# Mutational analysis of a nanobody against a Ferroplasma dihydroneopterin aldolase family protein

Target, a dihydroneopterin aldolase family protein from Ferroplasma sp.: MLDPARKYFHCTDRERAIFEAGIKLGGIFHQYIGVPVNEGNIKEISRAIEKSVSVQPFVKHVSVEINLGGQSTSFQYTSLSGEMMDVRLTVEYNGQVVRAGMHYVQDLNYPLMYLEE

Starting binder, a 119-residue nanobody (VHH): QVQLVESGGGLVQAGGSLRLSCTASGRTSSIYTMAWFRQAPGKEREFLATVRWSDGSAYYMDSVKGRFTISRDKGKNTVYLQMDSLKPEDTAVYYCTANLNPYKTELYWGQGTQVTVSS

The predicted pose of the binder on its target:
């Protein structure tokens, strides 16, 4: 894939892929927190997030699940927060594949963005 | 705490347009997002669109995408809903909401304004 920004990066291809994965996860978190959600719209919102991210450079796969837990019912809206999101992301840059995600880690009390393997 | 007051509702013919406003008072410096909902008689409340307060970026549900435009004026603490190409099925009470903390799930609600679209 042609990368016109390559000259601005002084890193390995794997380091670039990790950086791009981090940017995508940060964007998902920042752009979608605060959207009202309930059982009736979480599939549409999840698909909208996946579609928006899937067209970005270097994205090979993205999966977004929104878990309402006991915080909302089918008729009551709540505001989307990071603790509700389970994201899996695969980025490929110049043959380097990076798998990353975002998941709420209970004992950290934090929606952790992480690398796999 | 924040108080939200909607205005701009009324009677309009199908195909027409209407602009709703919602003005926030109180803890307005904490506003993270504002949103519009509606509730038709006998139906559940339906989320329509939301705007992020810092940069004005918007998200729309498919049911209104292309016909409704959400926008905000930070200086007036006001969110707007421009509704175009109105249909009788858009008849509802329209509600404004605010989220004041990106790490909390609470929504603050206005009292609503009636929109009636006649065929």
């Amino acid at each position: 894939m042609l990368d016109p920004a390559r000259k601005y990066f002084h890193c390995t291809d794997r380091e670039r892929a990790i950086f791009e994965a981090g940017i995508k996860l940060g964007g998902i978190f920042h752009q979608y927190i605060g959207v009202p959600v309930n059982e009736g719209n979480i599939k549409e919102i999840s698909r909208a997030i996946e579609k928006s991210v899937s067209v970005q450079p270097f994205v090979k796969h993205v999966s977004v699940e929104i878990n309402l837990g006991g915080q909302s019912t089918s008729f009551q809206y709540t505001s989307l927060s990071g603790e509700m999101m389970d994201v899996r992301l695969t980025v490929e840059y110049n043959g380097q594949v990076v798998r990353a995600g975002m998941h709420y880690v209970q004992d950290l009390n934090y929606p952790l963005m992480y690398l796999e393997e | 705490q924040v108080q939200l007051v909607e205005s701009g509702g009324g009677l309009v013919q199908a195909g027409g347009s209407l602009r709703l406003s919602c003005t926030a008072s109180g803890r307005t410096s904490s506003i993270y997002t504002m949103a519009w909902f509606r509730q038709a008689p006998g139906k559940e409340r339906e989320f329509l669109a939301t705007v992020r307060w810092s940069d004005g970026s918007a998200y729309y549900m498919d049911s209104v995408k292309g016909r409704f435009t959400i926008s905000r004026d930070k200086g007036k603490n006001t969110v707007y809903l421009q509704m175009d190409s109105l249909k009788p099925e858009d008849t509802a009470v329209y509600y404004c909401t605010a989220n004041l903390n990106p790490y909390k799930t609470e929504l603050y609600w206005g009292q609503g304004t009636q929109v009636t679209v006649s065929s």

All structures and binding effects were computed, not measured. Numbering runs sequentially along each chain and follows no antibody scheme.

The site on the target comprised a largely hydrophobic stretch from His30 to Pro36, a patch formed by Asn41, Glu44, Ile45 and Ala48, and a loop and strand from Phe75 to Ser81. The nanobody met it with all three CDRs and several framework residues. Each trial was compared with the baseline, the best design up to that point.

## 1. R52D

R52D weakened the modelled interaction and was dropped. In CDR2, Arg52 had hydrogen-bonded to the backbone of target His30 and lain against His30 and Gln31. Aspartate kept no lasting contact, and binder Leu107 also lost target Thr78. A negative charge probably suited the nearby backbone carbonyls poorly.

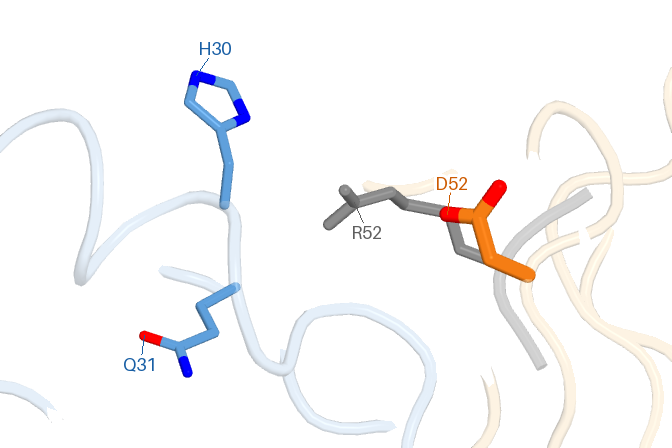
R52D near target His30 and Gln31, with the old side chain in gray, the new one in orange and target residues in blue. These views use one predicted model apiece and draw its polar contacts as dashes; the text follows the consensus of the predictions, so the two can differ.

## 2. T105I

With T105I the design ranked lower, and the baseline stood. Thr105 in CDR3 had hydrogen-bonded to target Thr78, paired backbone to backbone with Ser79 and touched Met84. The variant could not be placed reliably, perhaps because the larger, nonpolar isoleucine fitted badly so close to the target strand.

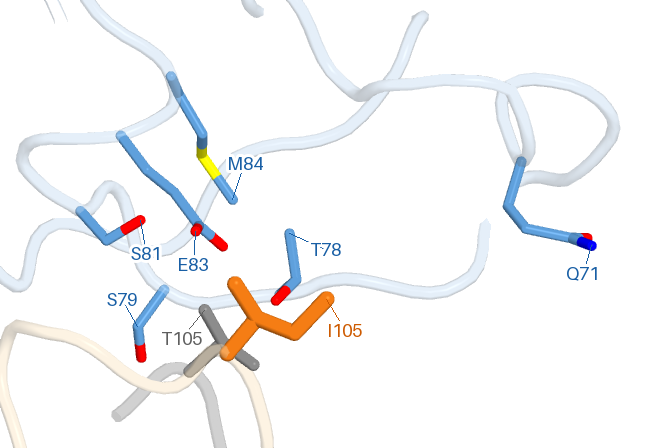
T105I with target Thr78, Ser79 and Met84.

## 3. Y59R/L107I

Y59R/L107I was predicted to bind worse and was set aside. Tyr59 in CDR2 had covered target Val35, Ile45 and Ala48, whereas arginine engaged target Tyr32 instead, partly through a hydrogen bond. In CDR3, Ile107 retained leucine's contacts with target Tyr77, Thr78 and Ser79. Uncovering the hydrophobic patch was the likelier cost, although neither mutation was tested alone.

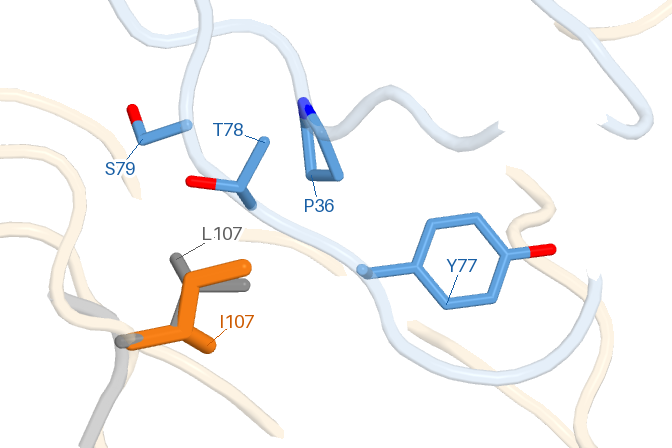
L107I with target Pro36, Tyr77, Thr78 and Ser79.

## 4. Y32W

Y32W left the modelled interface about as good as before and was not adopted. Binder Tyr32 in CDR1 had rested against target Ile33, and tryptophan exchanged this contact for a hydrogen bond to the Ile33 backbone. The position apparently accepted a larger aromatic ring without profiting from it.

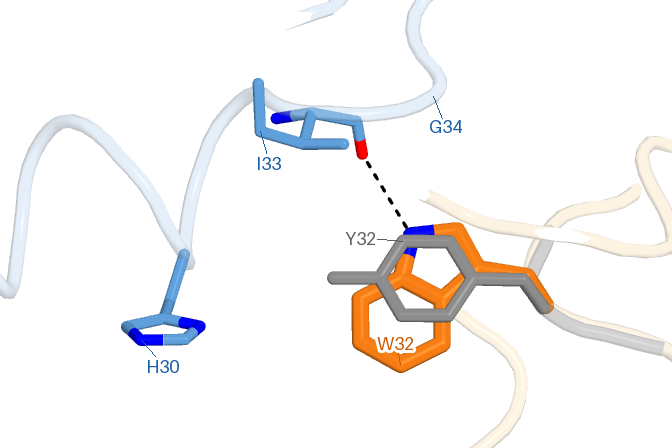
Y32W with target His30, Ile33 and Gly34.

## 5. T50R/T105S

T50R/T105S was expected to reduce affinity and was discarded. Thr50 in CDR2 had sat against target Val35 and Pro36, while Thr105 had bonded to the Thr78–Ser79 strand. No dependable binding mode emerged for the variant. Serine kept a hydroxyl, so a long, charged arginine on a nonpolar surface seemed the more probable cause, but the two effects were not separated.

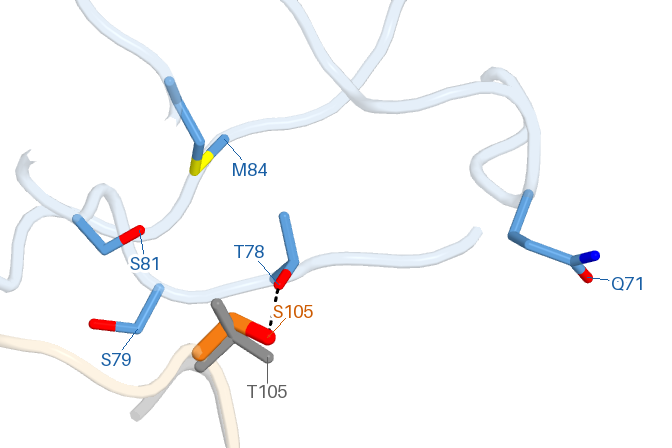
T105S with target Thr78, Ser79 and Met84.

## 6. R52N/Y59L/P102Y/Y103L

R52N/Y59L/P102Y/Y103L ranked about level with the baseline, which was kept. Asn52 preserved the hydrogen bond to the target His30 backbone. Leu59 held target Ala48 and reached Tyr32, but gave up Val35 and Ile45. In CDR3, Tyr102 settled against target Ile33, which proline had only grazed, while Leu103 lost tyrosine's contact with target Phe29.

Elsewhere, binder Ser57 and Thr105 gained hydrogen bonds to target Gln31 and Ser79, respectively, and Leu107 left the Tyr77–Ser79 segment. Gains and losses may have cancelled.

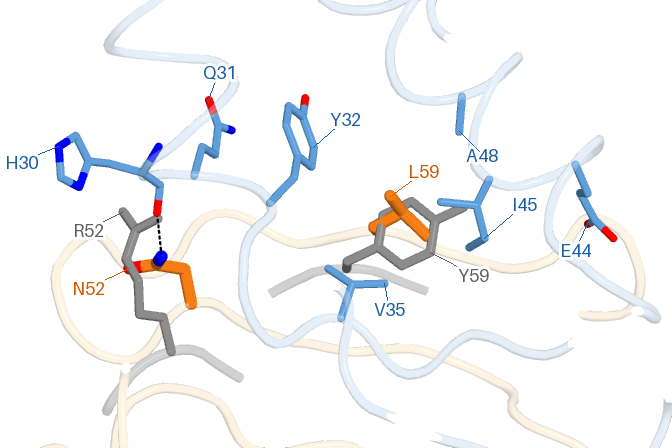
Y59L and R52N with target His30, Gln31, Tyr32, Val35, Ile45 and Ala48.

## 7. Y32R

The modelled interface deteriorated with Y32R, which was not retained. Arginine replaced the contact between binder Tyr32 and target Ile33 with nothing persistent, and binder Leu107 lost target Ser79. Together with the neutral result for tryptophan, this suggested that the nonpolar Ile33 was better matched by a ring than by a flexible, charged chain.

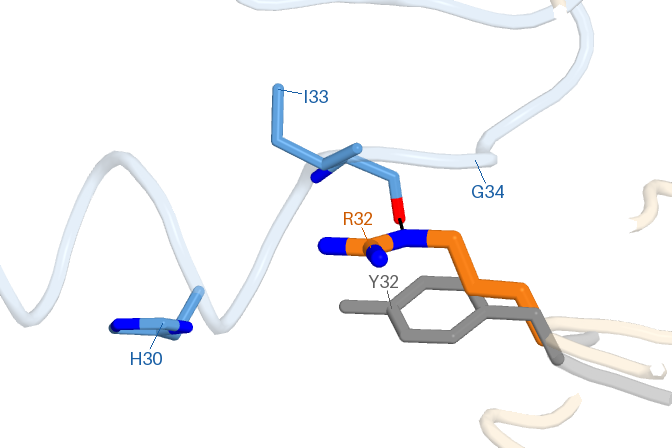
Y32R with target His30, Ile33 and Gly34.

## 8. T33P

T33P ranked far lower and was abandoned. Thr33 in CDR1 had lain against target Gly34 and hydrogen-bonded to its backbone. The model found no convincing placement for the variant. Proline lacks both a hydroxyl and a backbone NH, and its rigid ring may have distorted the loop where the chains approached closely.

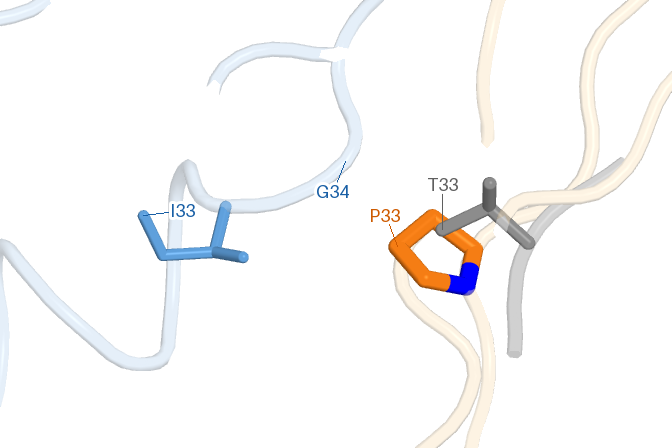
T33P with target Ile33 and Gly34.

## 9. T50V

T50V strengthened the modelled interaction and became the baseline. Valine touched target Val35 and Pro36, just as threonine had. The two side chains have nearly the same shape, but valine carries a methyl in place of the hydroxyl. The gain therefore probably came from removing a polar group from a hydrophobic contact.

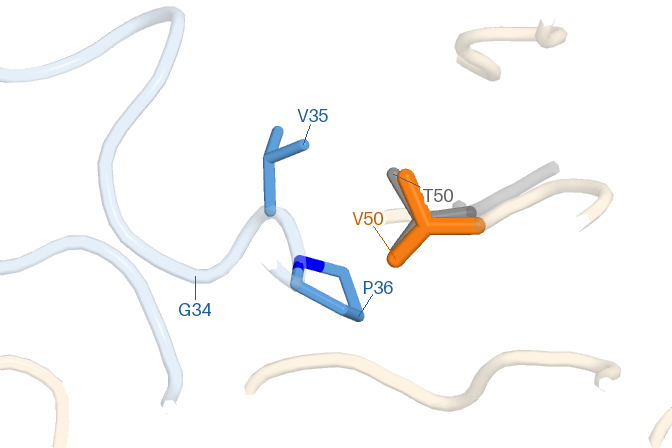
T50V with target Gly34, Val35 and Pro36.

## 10. N99Q

N99Q was predicted to bind much worse, so the T50V design remained the baseline. Asn99 in CDR3 had hydrogen-bonded to target Ser79 and nestled against it. With glutamine, the position of the nanobody became uncertain. The same amide was available one methylene further out, which suggested that this bond needed a precise reach.

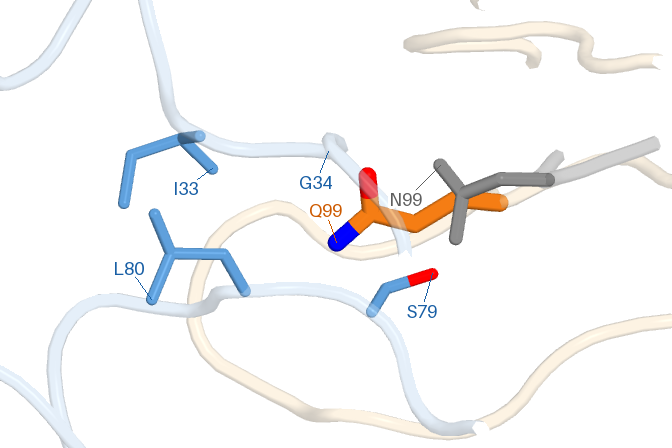
N99Q with target Ile33, Gly34, Ser79 and Leu80.

## 11. R52T

R52T made no appreciable difference to the ranking and was not carried forward. In this baseline, Arg52 had hydrogen-bonded to the backbone of target His30 and Gln31. Threonine made no consistent contact, while the backbone of binder Arg45 gained a hydrogen bond to target Tyr77. The arginine's bonds thus appeared dispensable, pointing to charge rather than lost contacts as the problem with R52D.

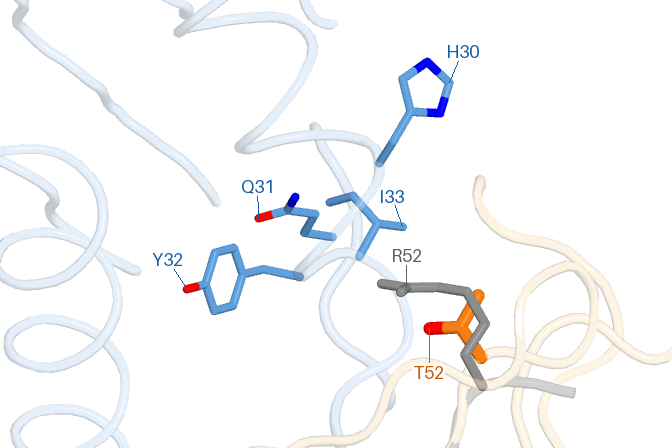
R52T with target His30, Gln31, Tyr32 and Ile33.

## 12. T33H

The modelled interface deteriorated sharply with T33H, and the mutation was dropped. Histidine still touched target Gly34 but lacked threonine's hydrogen bond to it. Binder Tyr32 also came away from target Ile33 and Gly34, and Asn99 lost its close fit against target Ser79. These wider losses suggested that the ring was too bulky and displaced its neighbours.

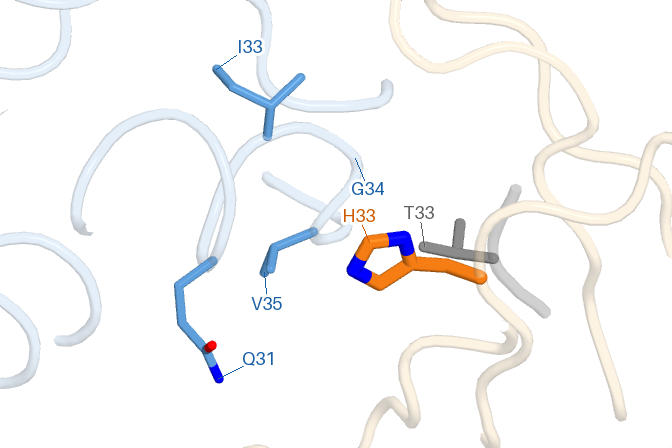
T33H with target Gln31, Ile33, Gly34 and Val35.

## 13. T105G/L107F

T105G/L107F was expected to enhance affinity, and both mutations joined T50V in the baseline. Gly105 only brushed the target, giving up threonine's contact with Thr78 and its backbone pairing with Ser79. Phe107 kept leucine's contacts with target Tyr77 and Thr78 and traded Ser79 for Pro36.

The backbone of binder Arg45 gained a hydrogen bond to target Tyr77. Binder Tyr32 lost target Gly34, Thr33 lost its hydrogen bond to that residue, and Asn99 sat less snugly against target Ser79. Aromatic rings pair well with proline and tyrosine, and glycine may have let CDR3 adjust, but neither mutation could be credited alone.

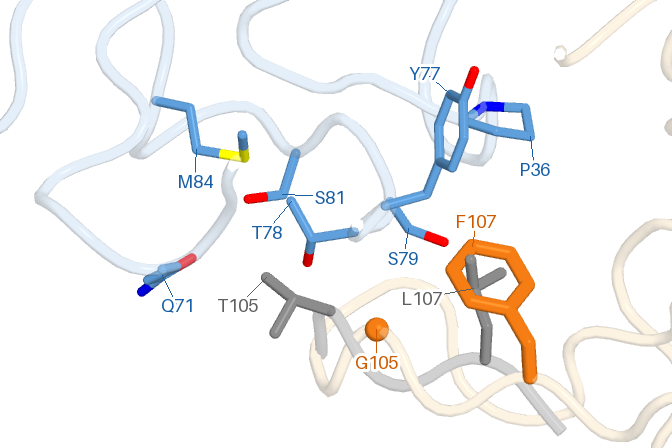
L107F and T105G with target Pro36, Tyr77, Thr78 and Ser79.

## 14. Y59G/N99D/Y103I/F107Y

Y59G/N99D/Y103I/F107Y ranked far below the baseline and was discarded. No reliable complex was obtained. Glycine removed the ring that had covered target Val35, Ile45 and Ala48, and aspartate put a charge where Asn99 had bonded to target Ser79. Tyr107 added a hydroxyl to the ring beside target Pro36 and Tyr77. Binder Tyr103 had only skimmed target Ile33 and Ser81, making its replacement the least likely cause, though none was isolated.

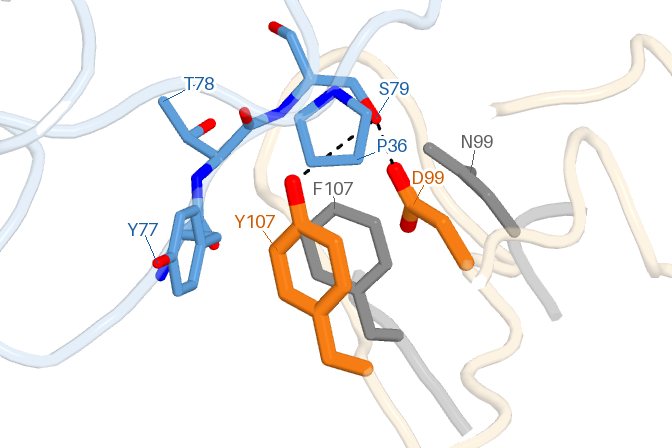
F107Y and N99D with target Pro36, Tyr77, Thr78 and Ser79.

## 15. N99G/F107W

The modelled interaction became much weaker with N99G/F107W, and the baseline was unchanged. The variant had no well-defined position on the target. Glycine could not supply the side-chain hydrogen bond from Asn99 to target Ser79, and tryptophan may have overfilled the space Phe107 had occupied by target Pro36, Tyr77 and Thr78. Either mutation could have been responsible.

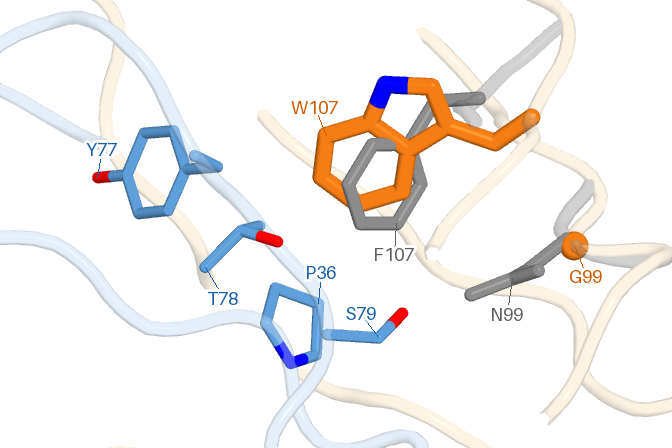
F107W and N99G with target Pro36, Tyr77, Thr78 and Ser79, the variant superimposed on the baseline's pose.

## 16. A35P/Y59D

A35P/Y59D was predicted to bind worse and was not kept. In CDR1, Pro35 made fuller contact with target Pro36 than alanine had. Asp59, however, left target Val35, Ile45 and Ala48 and merely grazed Tyr32. Binder Thr33 regained its bond to target Gly34, while Arg52 lost its bond to target His30 and Phe107 lost target Tyr77. An acid beside a hydrophobic patch and target Glu44 was a plausible cause, although the mutations were not separated.

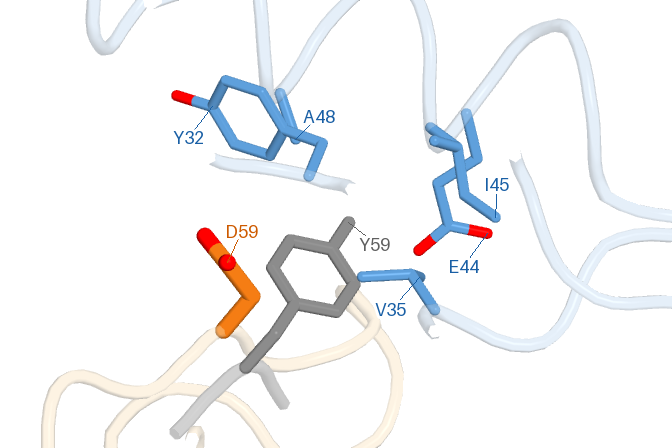
Y59D with target Tyr32, Val35, Glu44, Ile45 and Ala48.

## 17. F107S

F107S was expected to reduce affinity greatly and was dropped. Phe107 had spanned target Pro36, Tyr77 and Thr78, and without it the nanobody could not be positioned with confidence. Serine was presumably too small and polar to cover this surface. As a single mutation, it indicated that the baseline relied heavily on hydrophobic bulk here.

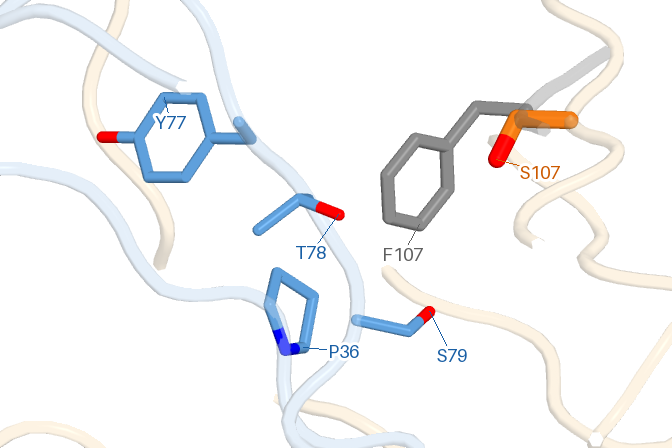
F107S with target Pro36, Tyr77, Thr78 and Ser79, the variant superimposed on the baseline's pose.

## 18. Y32F/R52K/S54D/Y103T

The modelled interface improved with Y32F/R52K/S54D/Y103T, which became the baseline. Phe32 kept tyrosine's contact with target Ile33 and added Gly34. Lys52 hydrogen-bonded to the backbone of target His30 and Ile33, where arginine had reached His30 and Gln31. Position 54 in CDR2 had no lasting contact before or after, and Thr103 lost tyrosine's faint ones. Binder Tyr59 additionally reached target Tyr32. A closer fit along the His30–Gly34 stretch may explain the gain, but individual contributions were unresolved.

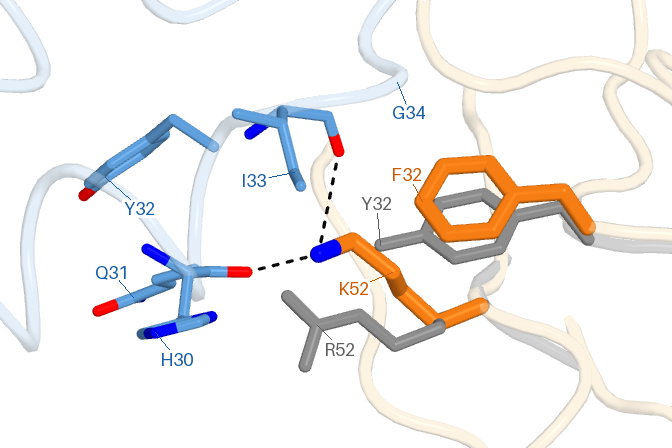
R52K and Y32F with target His30, Gln31, Tyr32, Ile33 and Gly34.

## Final design and requirements of the site

The best design carried Y32F/T50V/R52K/S54D/Y103T/T105G/L107F. It ranked far higher than the starting nanobody, and its interface was predicted with confidence.

Final sequence: QVQLVESGGGLVQAGGSLRLSCTASGRTSSIFTMAWFRQAPGKEREFLAVVKWDDGSAYYMDSVKGRFTISRDKGKNTVYLQMDSLKPEDTAVYYCTANLNPTKGEFYWGQGTQVTVSS

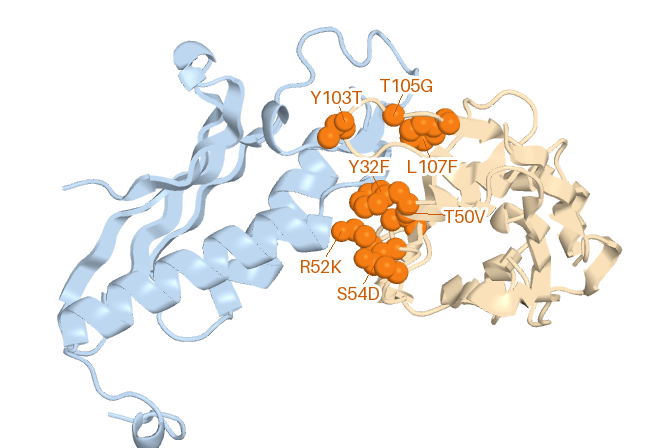
The final complex, with the target in pale blue, the binder in pale orange and side chains that differ from the start as orange spheres.

The predictions favor nonpolar cover for the target's Ile33–Pro36 stretch, with an aromatic ring at binder position 32 and valine at 50. They also favor Tyr59 over target Val35, Ile45 and Ala48, and Phe107, accompanied by Gly105, against the strand carrying target Thr78 and Ser79. Binder Thr33 opposite target Gly34 and Asn99 bonded to target Ser79 appear to need their compact shapes. Position 52 is more permissive, with lysine bonding to the target backbone in the best design.

The framework supplies the rest of the modelled interface, although it was never mutated. Binder Phe37 and Phe47 enclose target Pro36 and Tyr77, the backbones of binder Arg45 and Phe47 bond to Tyr77, and binder Met61 meets target Asn41, Glu44 and Ile45.

The predictions disfavor arginine at binder position 32, proline or histidine at 33, aspartate at 52, a longer amide at 99, isoleucine at 105 and serine at 107. Charged residues at 50 and 59 also appear unfavorable, though they were tested only in combination.